# Substitutions in a minibinder against a RelE/ParE family toxin

The target is a type II toxin-antitoxin system RelE/ParE family toxin from Methanohalophilus.

Target sequence: MDLYTFIECLANIDKSQLHYTAHFIKRWEARLSYYFSEIDDIYDVIANQTPVGILIQDEGKFKVHYTIDVVYDLIIVLSIKRLNPFEISLVTSYKQRANRRVREDEKSD

Starting binder sequence: QSLRALSLPEGRDFFAAAAPVNRGLERGEEDSPQFRRDYDRMEAAADRLFARSADALLELIRSIGEGSRDPRVRHFAAVYYRKVLRRKKAAQ

Predicted starting complex, target first:
Amino acid sequence: MDLYTFIECLANIDKSQLHYTAHFIKRWEARLSYYFSEIDDIYDVIANQTPVGILIQDEGKFKVHYTIDVVYDLIIVLSIKRLNPFEISLVTSYKQRANRRVREDEKSD
Amino acid sequence: QSLRALSLPEGRDFFAAAAPVNRGLERGEEDSPQFRRDYDRMEAAADRLFARSADALLELIRSIGEGSRDPRVRHFAAVYYRKVLRRKKAAQ
Repeated sequence: MDLYTFIECLANIDKSQLHYTAHFIKRWEARLSYYFSEIDDIYDVIANQTPVGILIQDEGKFKVHYTIDVVYDLIIVLSIKRLNPFEISLVTSYKQRANRRVREDEKSD
Repeated sequence: QSLRALSLPEGRDFFAAAAPVNRGLERGEEDSPQFRRDYDRMEAAADRLFARSADALLELIRSIGEGSRDPRVRHFAAVYYRKVLRRKKAAQ
């Protein structure tokens, strides 16, 4: 799936099309529970926030960057679970210092 | 590949306004006041094109991103495309 087809599919995603891996849940609880009250808050990020970065990581895997705060970005790695119907797995998520985001925010993306 | 958006004056205006933004990204000049001015002009052109056809704007953004070998231009186009998709959905 090419990047722009993925962006279109992701923009129209609903909660039933998102799947959490055991690895994702473990990392979420260890790393991100301080920012979000429940795991389904990640759906609200994906569905409603404009990313500050979208990259192909490898075939069928996409790295999507979101803003958490002025210091950190939220990075979510997504993989294609199936194409028809479109479904994705949340592989992992982590925060990353936004030294790159600060420059990109200054570009008024 | 034929770009229907370029049959529109607003499409040609956006495509022309995007060129200096792409050059600024390629040169790493994103922090310059000139880049800010170029971006603002491109966004004004994008707003006019969106008012004619959101799909025409999406077509041109995708064409710019897919046609570029520069990672910064490709990244910028992908983000802008998602922004316009969200705006289109909100307008329905």

All structures and binding outcomes here are computed predictions, not laboratory measurements.

## The end of binder helix 4 and the supporting scaffold

The first design carries R86Q, in binder helix 4, and is predicted to boost binding. Arg86 lies against the target's Asn48 and hydrogen-bonds to its backbone, whereas Gln86 only grazes Asn48 and Thr50. These lighter contacts do not explain the gain. The design becomes the running best.

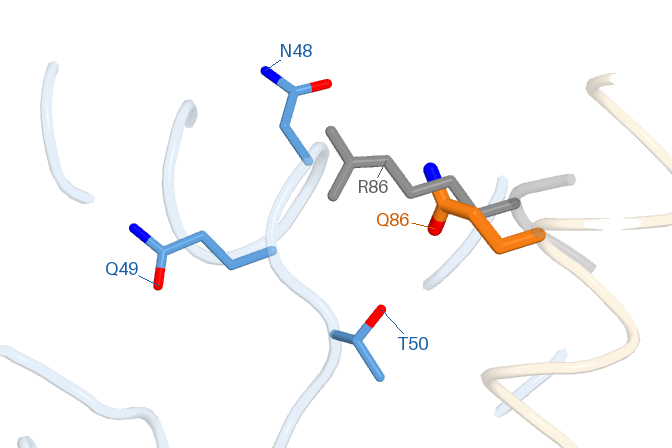
R86Q, with the old side chain in gray, the new one in orange and target residues Asn48, Gln49 and Thr50 in blue. Dashes in these pictures mark polar contacts in a single prediction; the text goes by what most predictions agree on, which may be fewer bonds.

With Q86E/K89F, predicted binding is far weaker. In the running best, Gln86 brushes the target's Asn48 and Thr50, while Lys89 hydrogen-bonds to the target's Asn12 and the backbone of Ala11. The variant cannot be placed reliably. Phenylalanine has no side-chain donor for those bonds, but the new negative charge at binder position 86 could also be responsible.

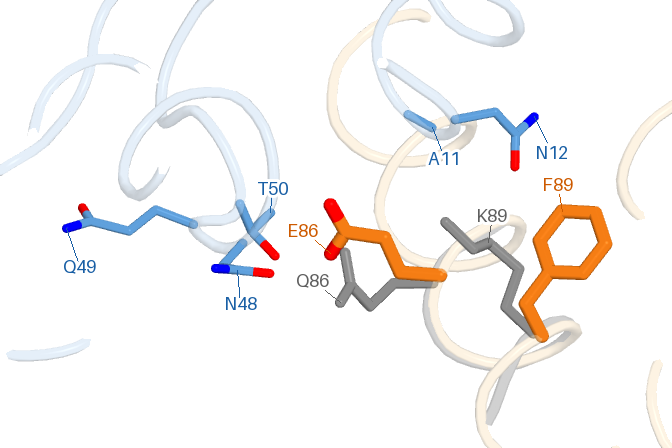
Q86E/K89F laid onto the earlier pose, beside target residues Ala11, Asn12, Asn48 and Thr50.

A44E, in binder helix 2, leaves computed binding about the same. Neither alanine nor glutamate makes a lasting contact with the target, so the added charge presumably has little to act on. Ala44 stays.

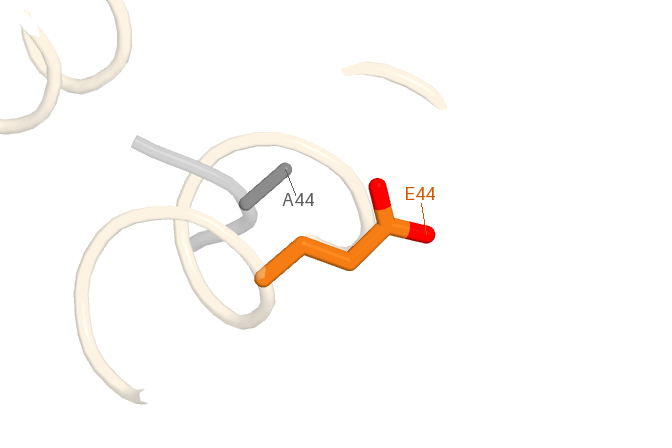
A44E, with no target residue near enough to draw.

## Where helix 4 meets the target's N-terminal helix

A78G is disfavored by the calculation. The methyl group of binder Ala78 rests on the target's Leu3, and with glycine the pose becomes uncertain. Glycine removes that small hydrophobic contact and also tends to destabilize helices, either of which could account for the loss.

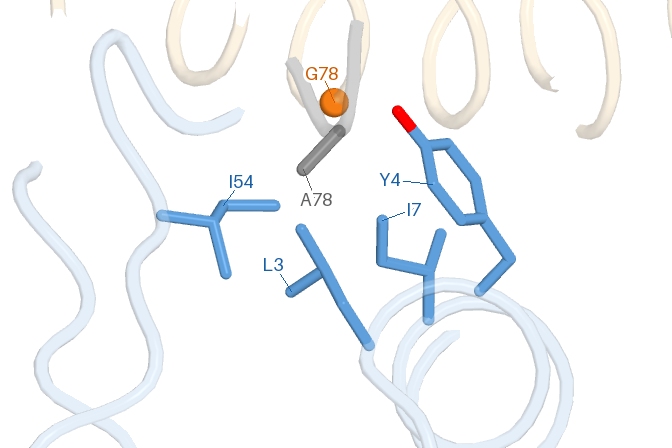
A78G beside target residues Leu3, Tyr4, Ile7 and Ile54.

Computed binding goes down sharply with L85K. Binder Leu85 sits against Ile7 and Glu8 on the target helix, and the lysine version has no dependable binding geometry. Lysine might look like a partner for Glu8, but the likely cost is replacing a branched hydrophobic group with a flexible, charged one next to Ile7.

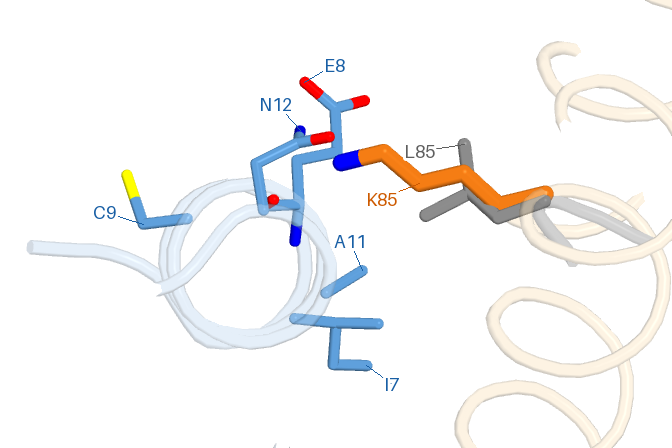
L85K laid onto the earlier pose, near target residues Ile7, Glu8, Ala11 and Asn12.

The A77F design is expected to be a much weaker binder. Binder Ala77 makes only glancing contact with the target's Tyr4, and the variant gives no trustworthy pose. A light contact need not mean spare room: the ring may crowd either the target or the binder's own helices.

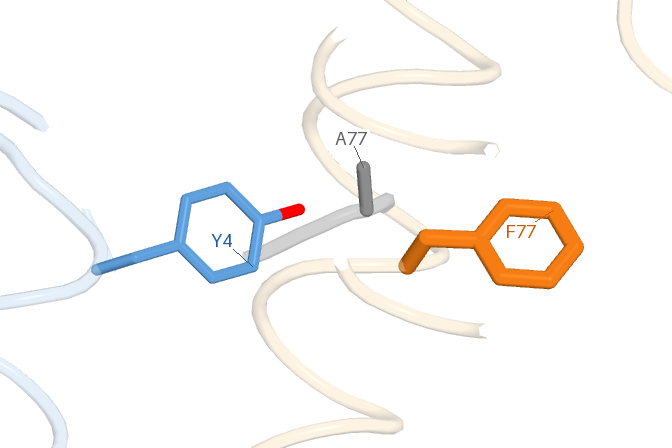
A77F next to the target's Tyr4.

L85T is predicted to diminish binding. Threonine contacts the target's Glu8 and Ala11 but loses leucine's contact with Ile7, which binder Tyr81 now reaches. The shorter, more polar side chain probably covers this hydrophobic patch less well, and its beta branch is less suited to a helix. The running best still carries only R86Q.

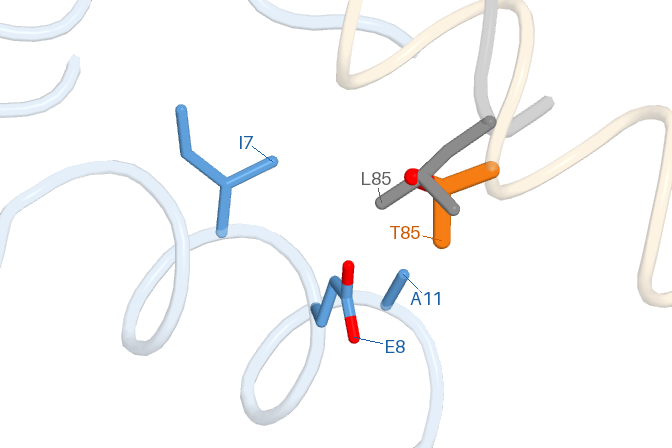
L85T with target residues Ile7, Glu8 and Ala11.

## The target strand at Ile54 and the patch around Pro51

H75F/R82K is strongly disfavored by the calculation. Binder His75 lies on the target's Gly53 and Ile54 and hydrogen-bonds to the Ile54 backbone, while binder Arg82 lies across the target's Ile7, Ala11 and Pro51. No reliable pose emerges for the variant. Phenylalanine cannot make histidine's hydrogen bond, which is a plausible cause, though its effect cannot be separated from the lysine's.

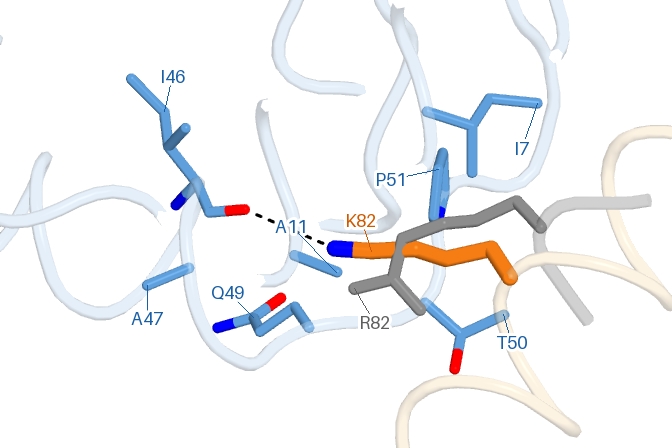
R82K among target residues including Ile7, Ala11 and Pro51.

For P71R/H75S, predicted binding is stronger. Ser75 keeps the hydrogen bond to the target's Ile54 backbone while giving up the ring's packing. Arg71 skims the target's Leu55 and Val102, where proline had no steady contact. Binder Ala78 also gains a contact with the target's Ile54, and binder Val79 with Pro51.

A smaller residue at position 75 may let helix 4 settle closer to the strand, although this design alone cannot apportion the credit. Both substitutions enter the running best.

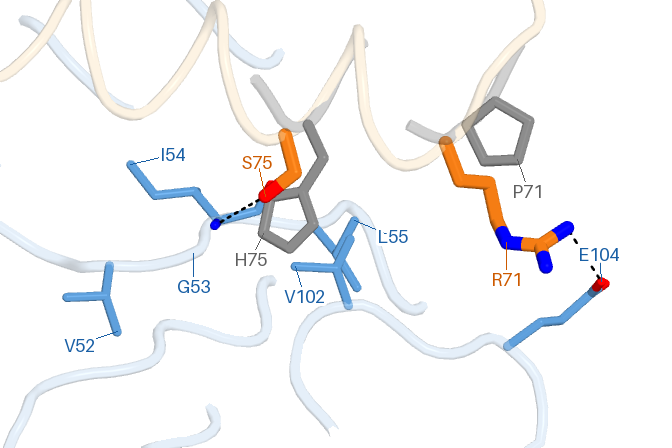
P71R/H75S near target residues Gly53, Ile54, Leu55 and Val102.

Computed binding goes up with S63A/R82L. Binder position 63, in helix 3, has no persistent target contact before or after. Leu82 covers the same target residues as arginine did, Ile7, Ala11 and Pro51, and binder Val79 now also reaches the target's Ile54. The patch is nonpolar, so leucine plausibly fills it without the cost of partly burying a charge. Alanine could also help by stabilizing its helix. Both are carried forward.

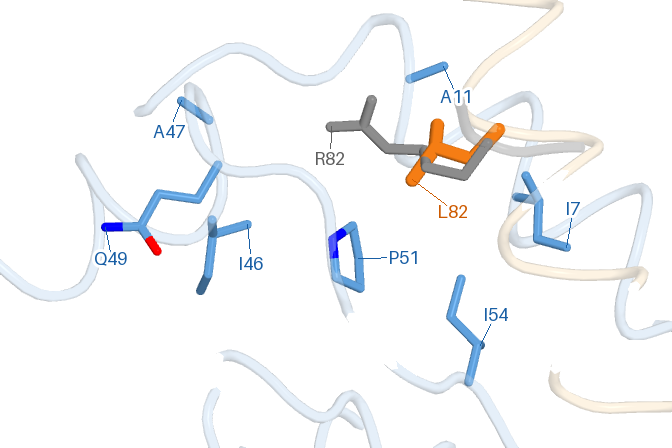
R82L facing target residues Ile7, Ala11, Pro51 and Ile54.

## Binder helices 2 and 3 and the target's Asp2 and Tyr4

R62L makes predicted binding weaker. Arg62, in binder helix 3, forms a salt bridge with the target's Asp2 and leans on Tyr4. Leucine keeps the Tyr4 contact but cannot pair with the aspartate, which suggests that the charge contributes something packing alone does not supply.

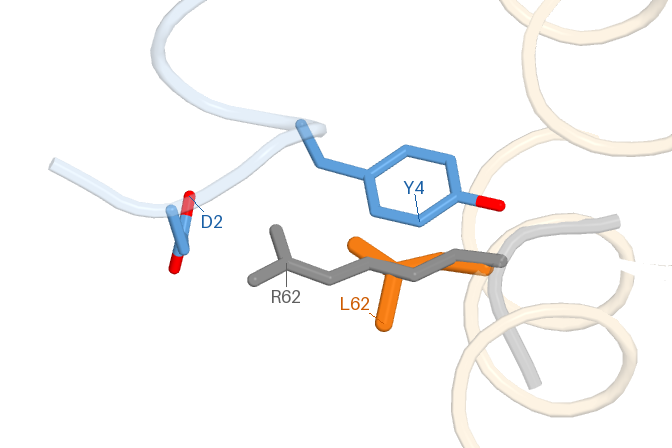
R62L with target residues Asp2 and Tyr4.

R62D/S75I is predicted to diminish binding greatly. In the running best, Arg62 pairs with the target's Asp2, and Ser75 bonds to the target's Ile54 backbone and touches Leu55. The variant's placement is too uncertain to read contacts from. Aspartate would bring like charges together, and isoleucine would put nonpolar bulk where a hydroxyl meets the strand, so both may contribute.

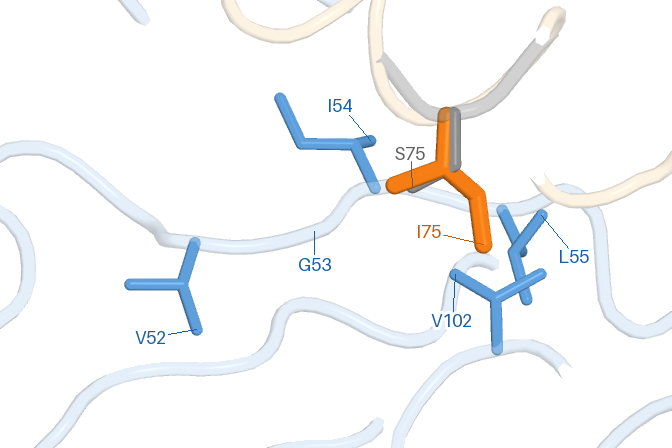
S75I laid onto the earlier pose, by target residues Val52 to Leu55 and Val102.

The calculation is essentially indifferent to D47N. Binder position 47, in helix 2, has no stable contact with the target as either aspartate or asparagine, so its charge appears to matter little. The running best keeps Asp47.

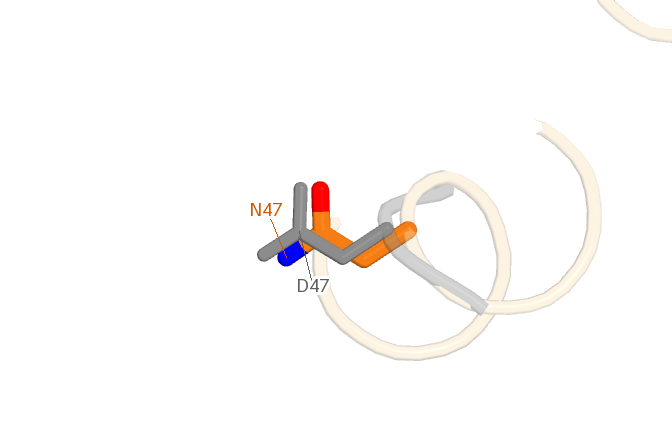
D47N, with no target residue within drawing distance.

## Helix 4 between the target's strand, helix and C-terminal tail

S75N/Y81E is expected to give a far weaker binder. Ser75 supplies the hydrogen bond to the target strand, while binder Tyr81 nestles against the target's Tyr4 and Glu8 and hydrogen-bonds to Glu8. The variant finds no convincing pose. Glutamate removes the aromatic surface and would probably repel Glu8. Asparagine can still hydrogen-bond, but may not fit where serine does.

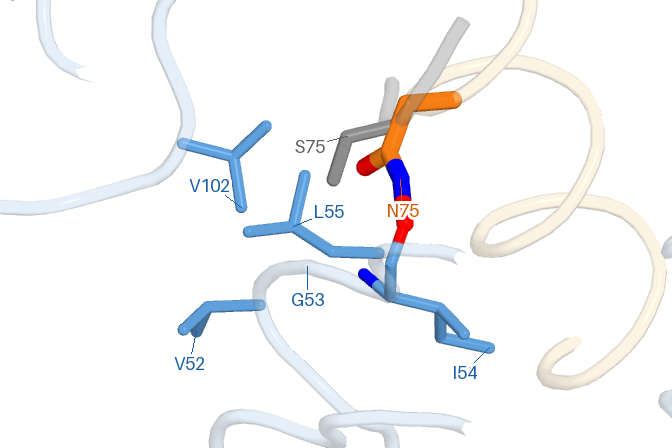
S75N beside target residues Gly53, Ile54 and Leu55.

With R71F/S75F, computed binding goes down steeply. Arg71 only brushed the target's Leu55, whereas Phe71 contacts Leu55, Val102, Arg103 and Glu104. Phe75 spreads over the target's Val52, Gly53, Leu55, His65 and Arg101, but serine's hydrogen bond is gone. Binder Ala78 also loses the target's Leu3 and Ile54, and binder Val79 loses Ile54. The rings seem to prop the helix away from the strand, gaining peripheral contacts at the expense of central ones.

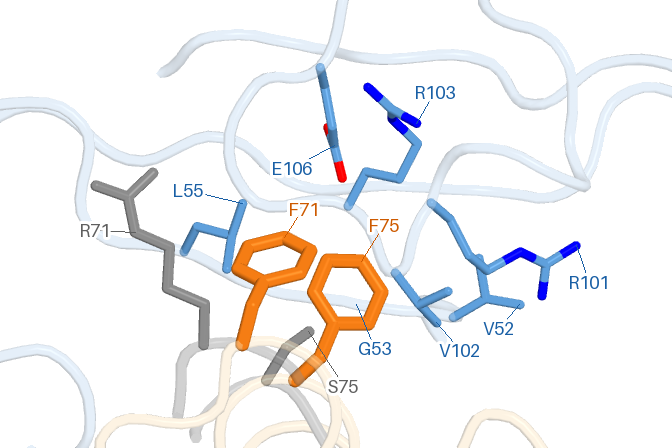
R71F/S75F with target residues including Val52, Leu55, Arg101 and Val102.

R71K/L85S is disfavored by the calculation. Lys71 reaches the target's acidic tail, contacting Asp105, Glu106 and Asp109, with a hydrogen bond to the Asp105 backbone and a salt bridge to Asp109. Ser85 only grazes the target's Glu8 and Ala11, where leucine packed against both and Ile7.

Elsewhere, binder Tyr81 and Gln86 gain contacts with the target's Ile7 and Ala11, respectively. Binder Glu66 is no longer near the like-charged target Asp2, and binder Ala78 loses Leu3. Given the other substitutions at position 85, losing leucine probably outweighs whatever the lysine adds.

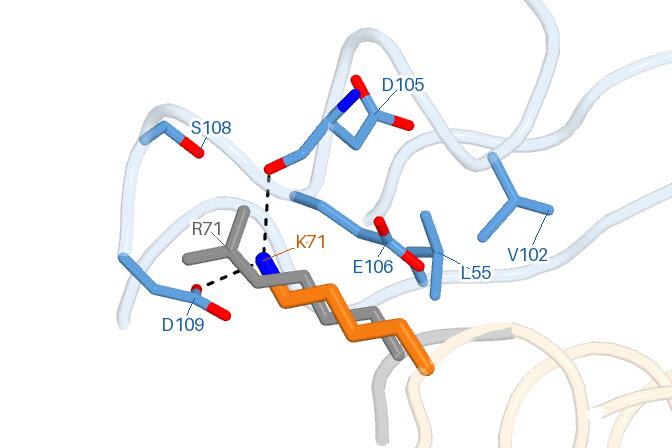
R71K near target residues Leu55, Asp105, Glu106 and Asp109.

R71P, which restores the starting proline, leaves predicted binding about level. Both residues just skim the target's Leu55, and binder Ala78 loses its Leu3 contact without evident cost. This suggests that H75S supplied most of the earlier gain from P71R/H75S. Arg71 remains in the running best.

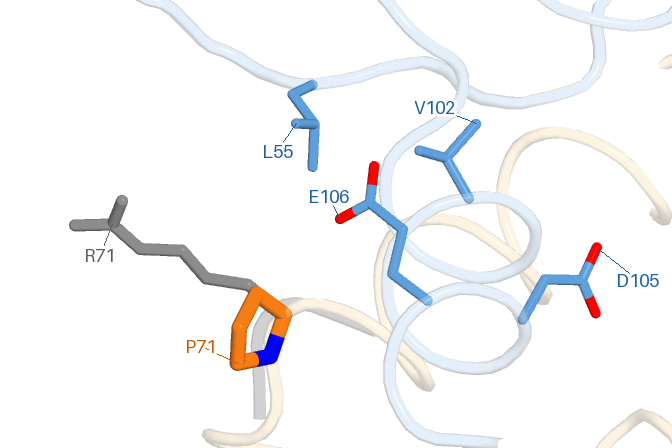
R71P with target residues Leu55, Val102, Asp105 and Glu106.

## The target's helix end and loop from Ile46 to Thr50

K83L is neither favored nor disfavored to any clear degree. Lysine and leucine both rest on the target's Thr50, and binder Ala78 again loses the target's Leu3. The hydrocarbon part of either side chain apparently serves, and Lys83 is retained.

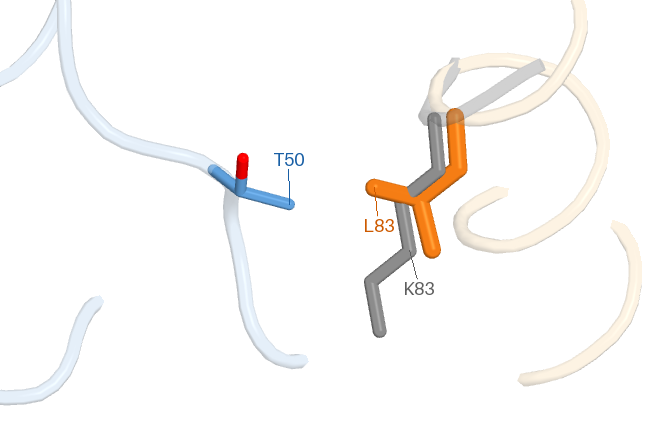
K83L beside the target's Thr50.

Q86R is predicted to boost binding. Gln86 hardly reaches the target's Thr50, whereas Arg86 lies against Asn48 and hydrogen-bonds to the backbones of Ile46, Ala47 and Gln49. Binder Tyr81 also gains the target's Ile7. Exposed carbonyls at the end of a helix are natural partners for arginine's positively charged donors, and the substitution is kept.

This reverses R86Q, which was itself favored in the starting binder, where arginine bonded only to the target's Asn48 backbone. The intervening substitutions may let it sit differently, perhaps because its helical neighbor at position 82 is no longer another arginine, though no design isolates that effect.

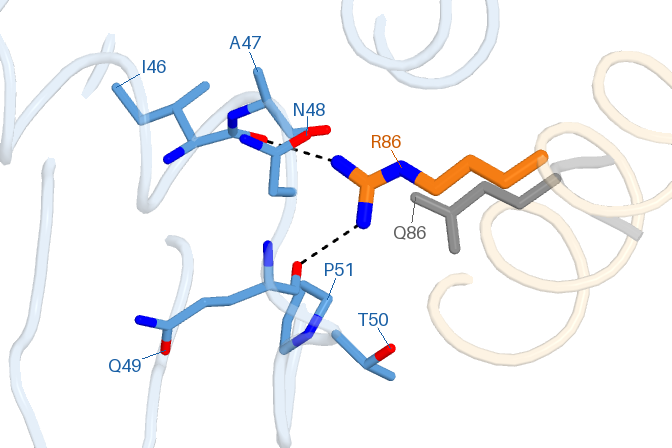
Q86R with target residues Ile46 to Pro51.

## The interface as a whole

The Q86R design is the best overall. It differs from the start by S63A/P71R/H75S/R82L, has a confidently modelled interface, and is expected to be a much stronger binder.

Final binder sequence: QSLRALSLPEGRDFFAAAAPVNRGLERGEEDSPQFRRDYDRMEAAADRLFARSADALLELIRAIGEGSRDRRVRSFAAVYYLKVLRRKKAAQ

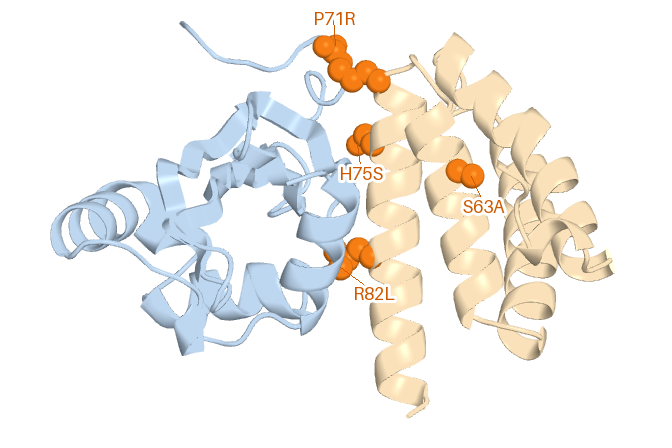
The final complex, with the target in pale blue, the binder in pale orange and side chains that differ from the start as orange spheres.

The predictions favor a binder whose helix 4 lays a closely fitting, mostly nonpolar face between the target's N-terminal helix and its Ile54 strand. Leucines at binder positions 82 and 85 cover the target's Ile7 and Ala11, and binder Tyr81 adds aromatic packing and a hydrogen bond to Glu8. Binder Ala78 and Val79 meet the strand, and alanine suits position 77.

Around that face, they favor polar side chains with specific partners: a small hydrogen-bonding serine at binder position 75 for the target's Ile54 backbone, and arginine at 62 for Asp2. With the other substitutions in place, arginine at 86 suits the backbone around the target's Ala47. The single substitutions tried at binder positions 44, 47, 71 and 83 make little computed difference.

The calculations argue against polar or charged residues at binder position 85, glycine at 78, a large ring at 77 and loss of the positive charge at 62. Bulky nonpolar residues at 75, glutamate at 81 or 86, and phenylalanine at 89 also look unfavorable, though each appears only alongside another substitution. Extra contacts with the target's tail are not predicted to make up for disturbing the central ones.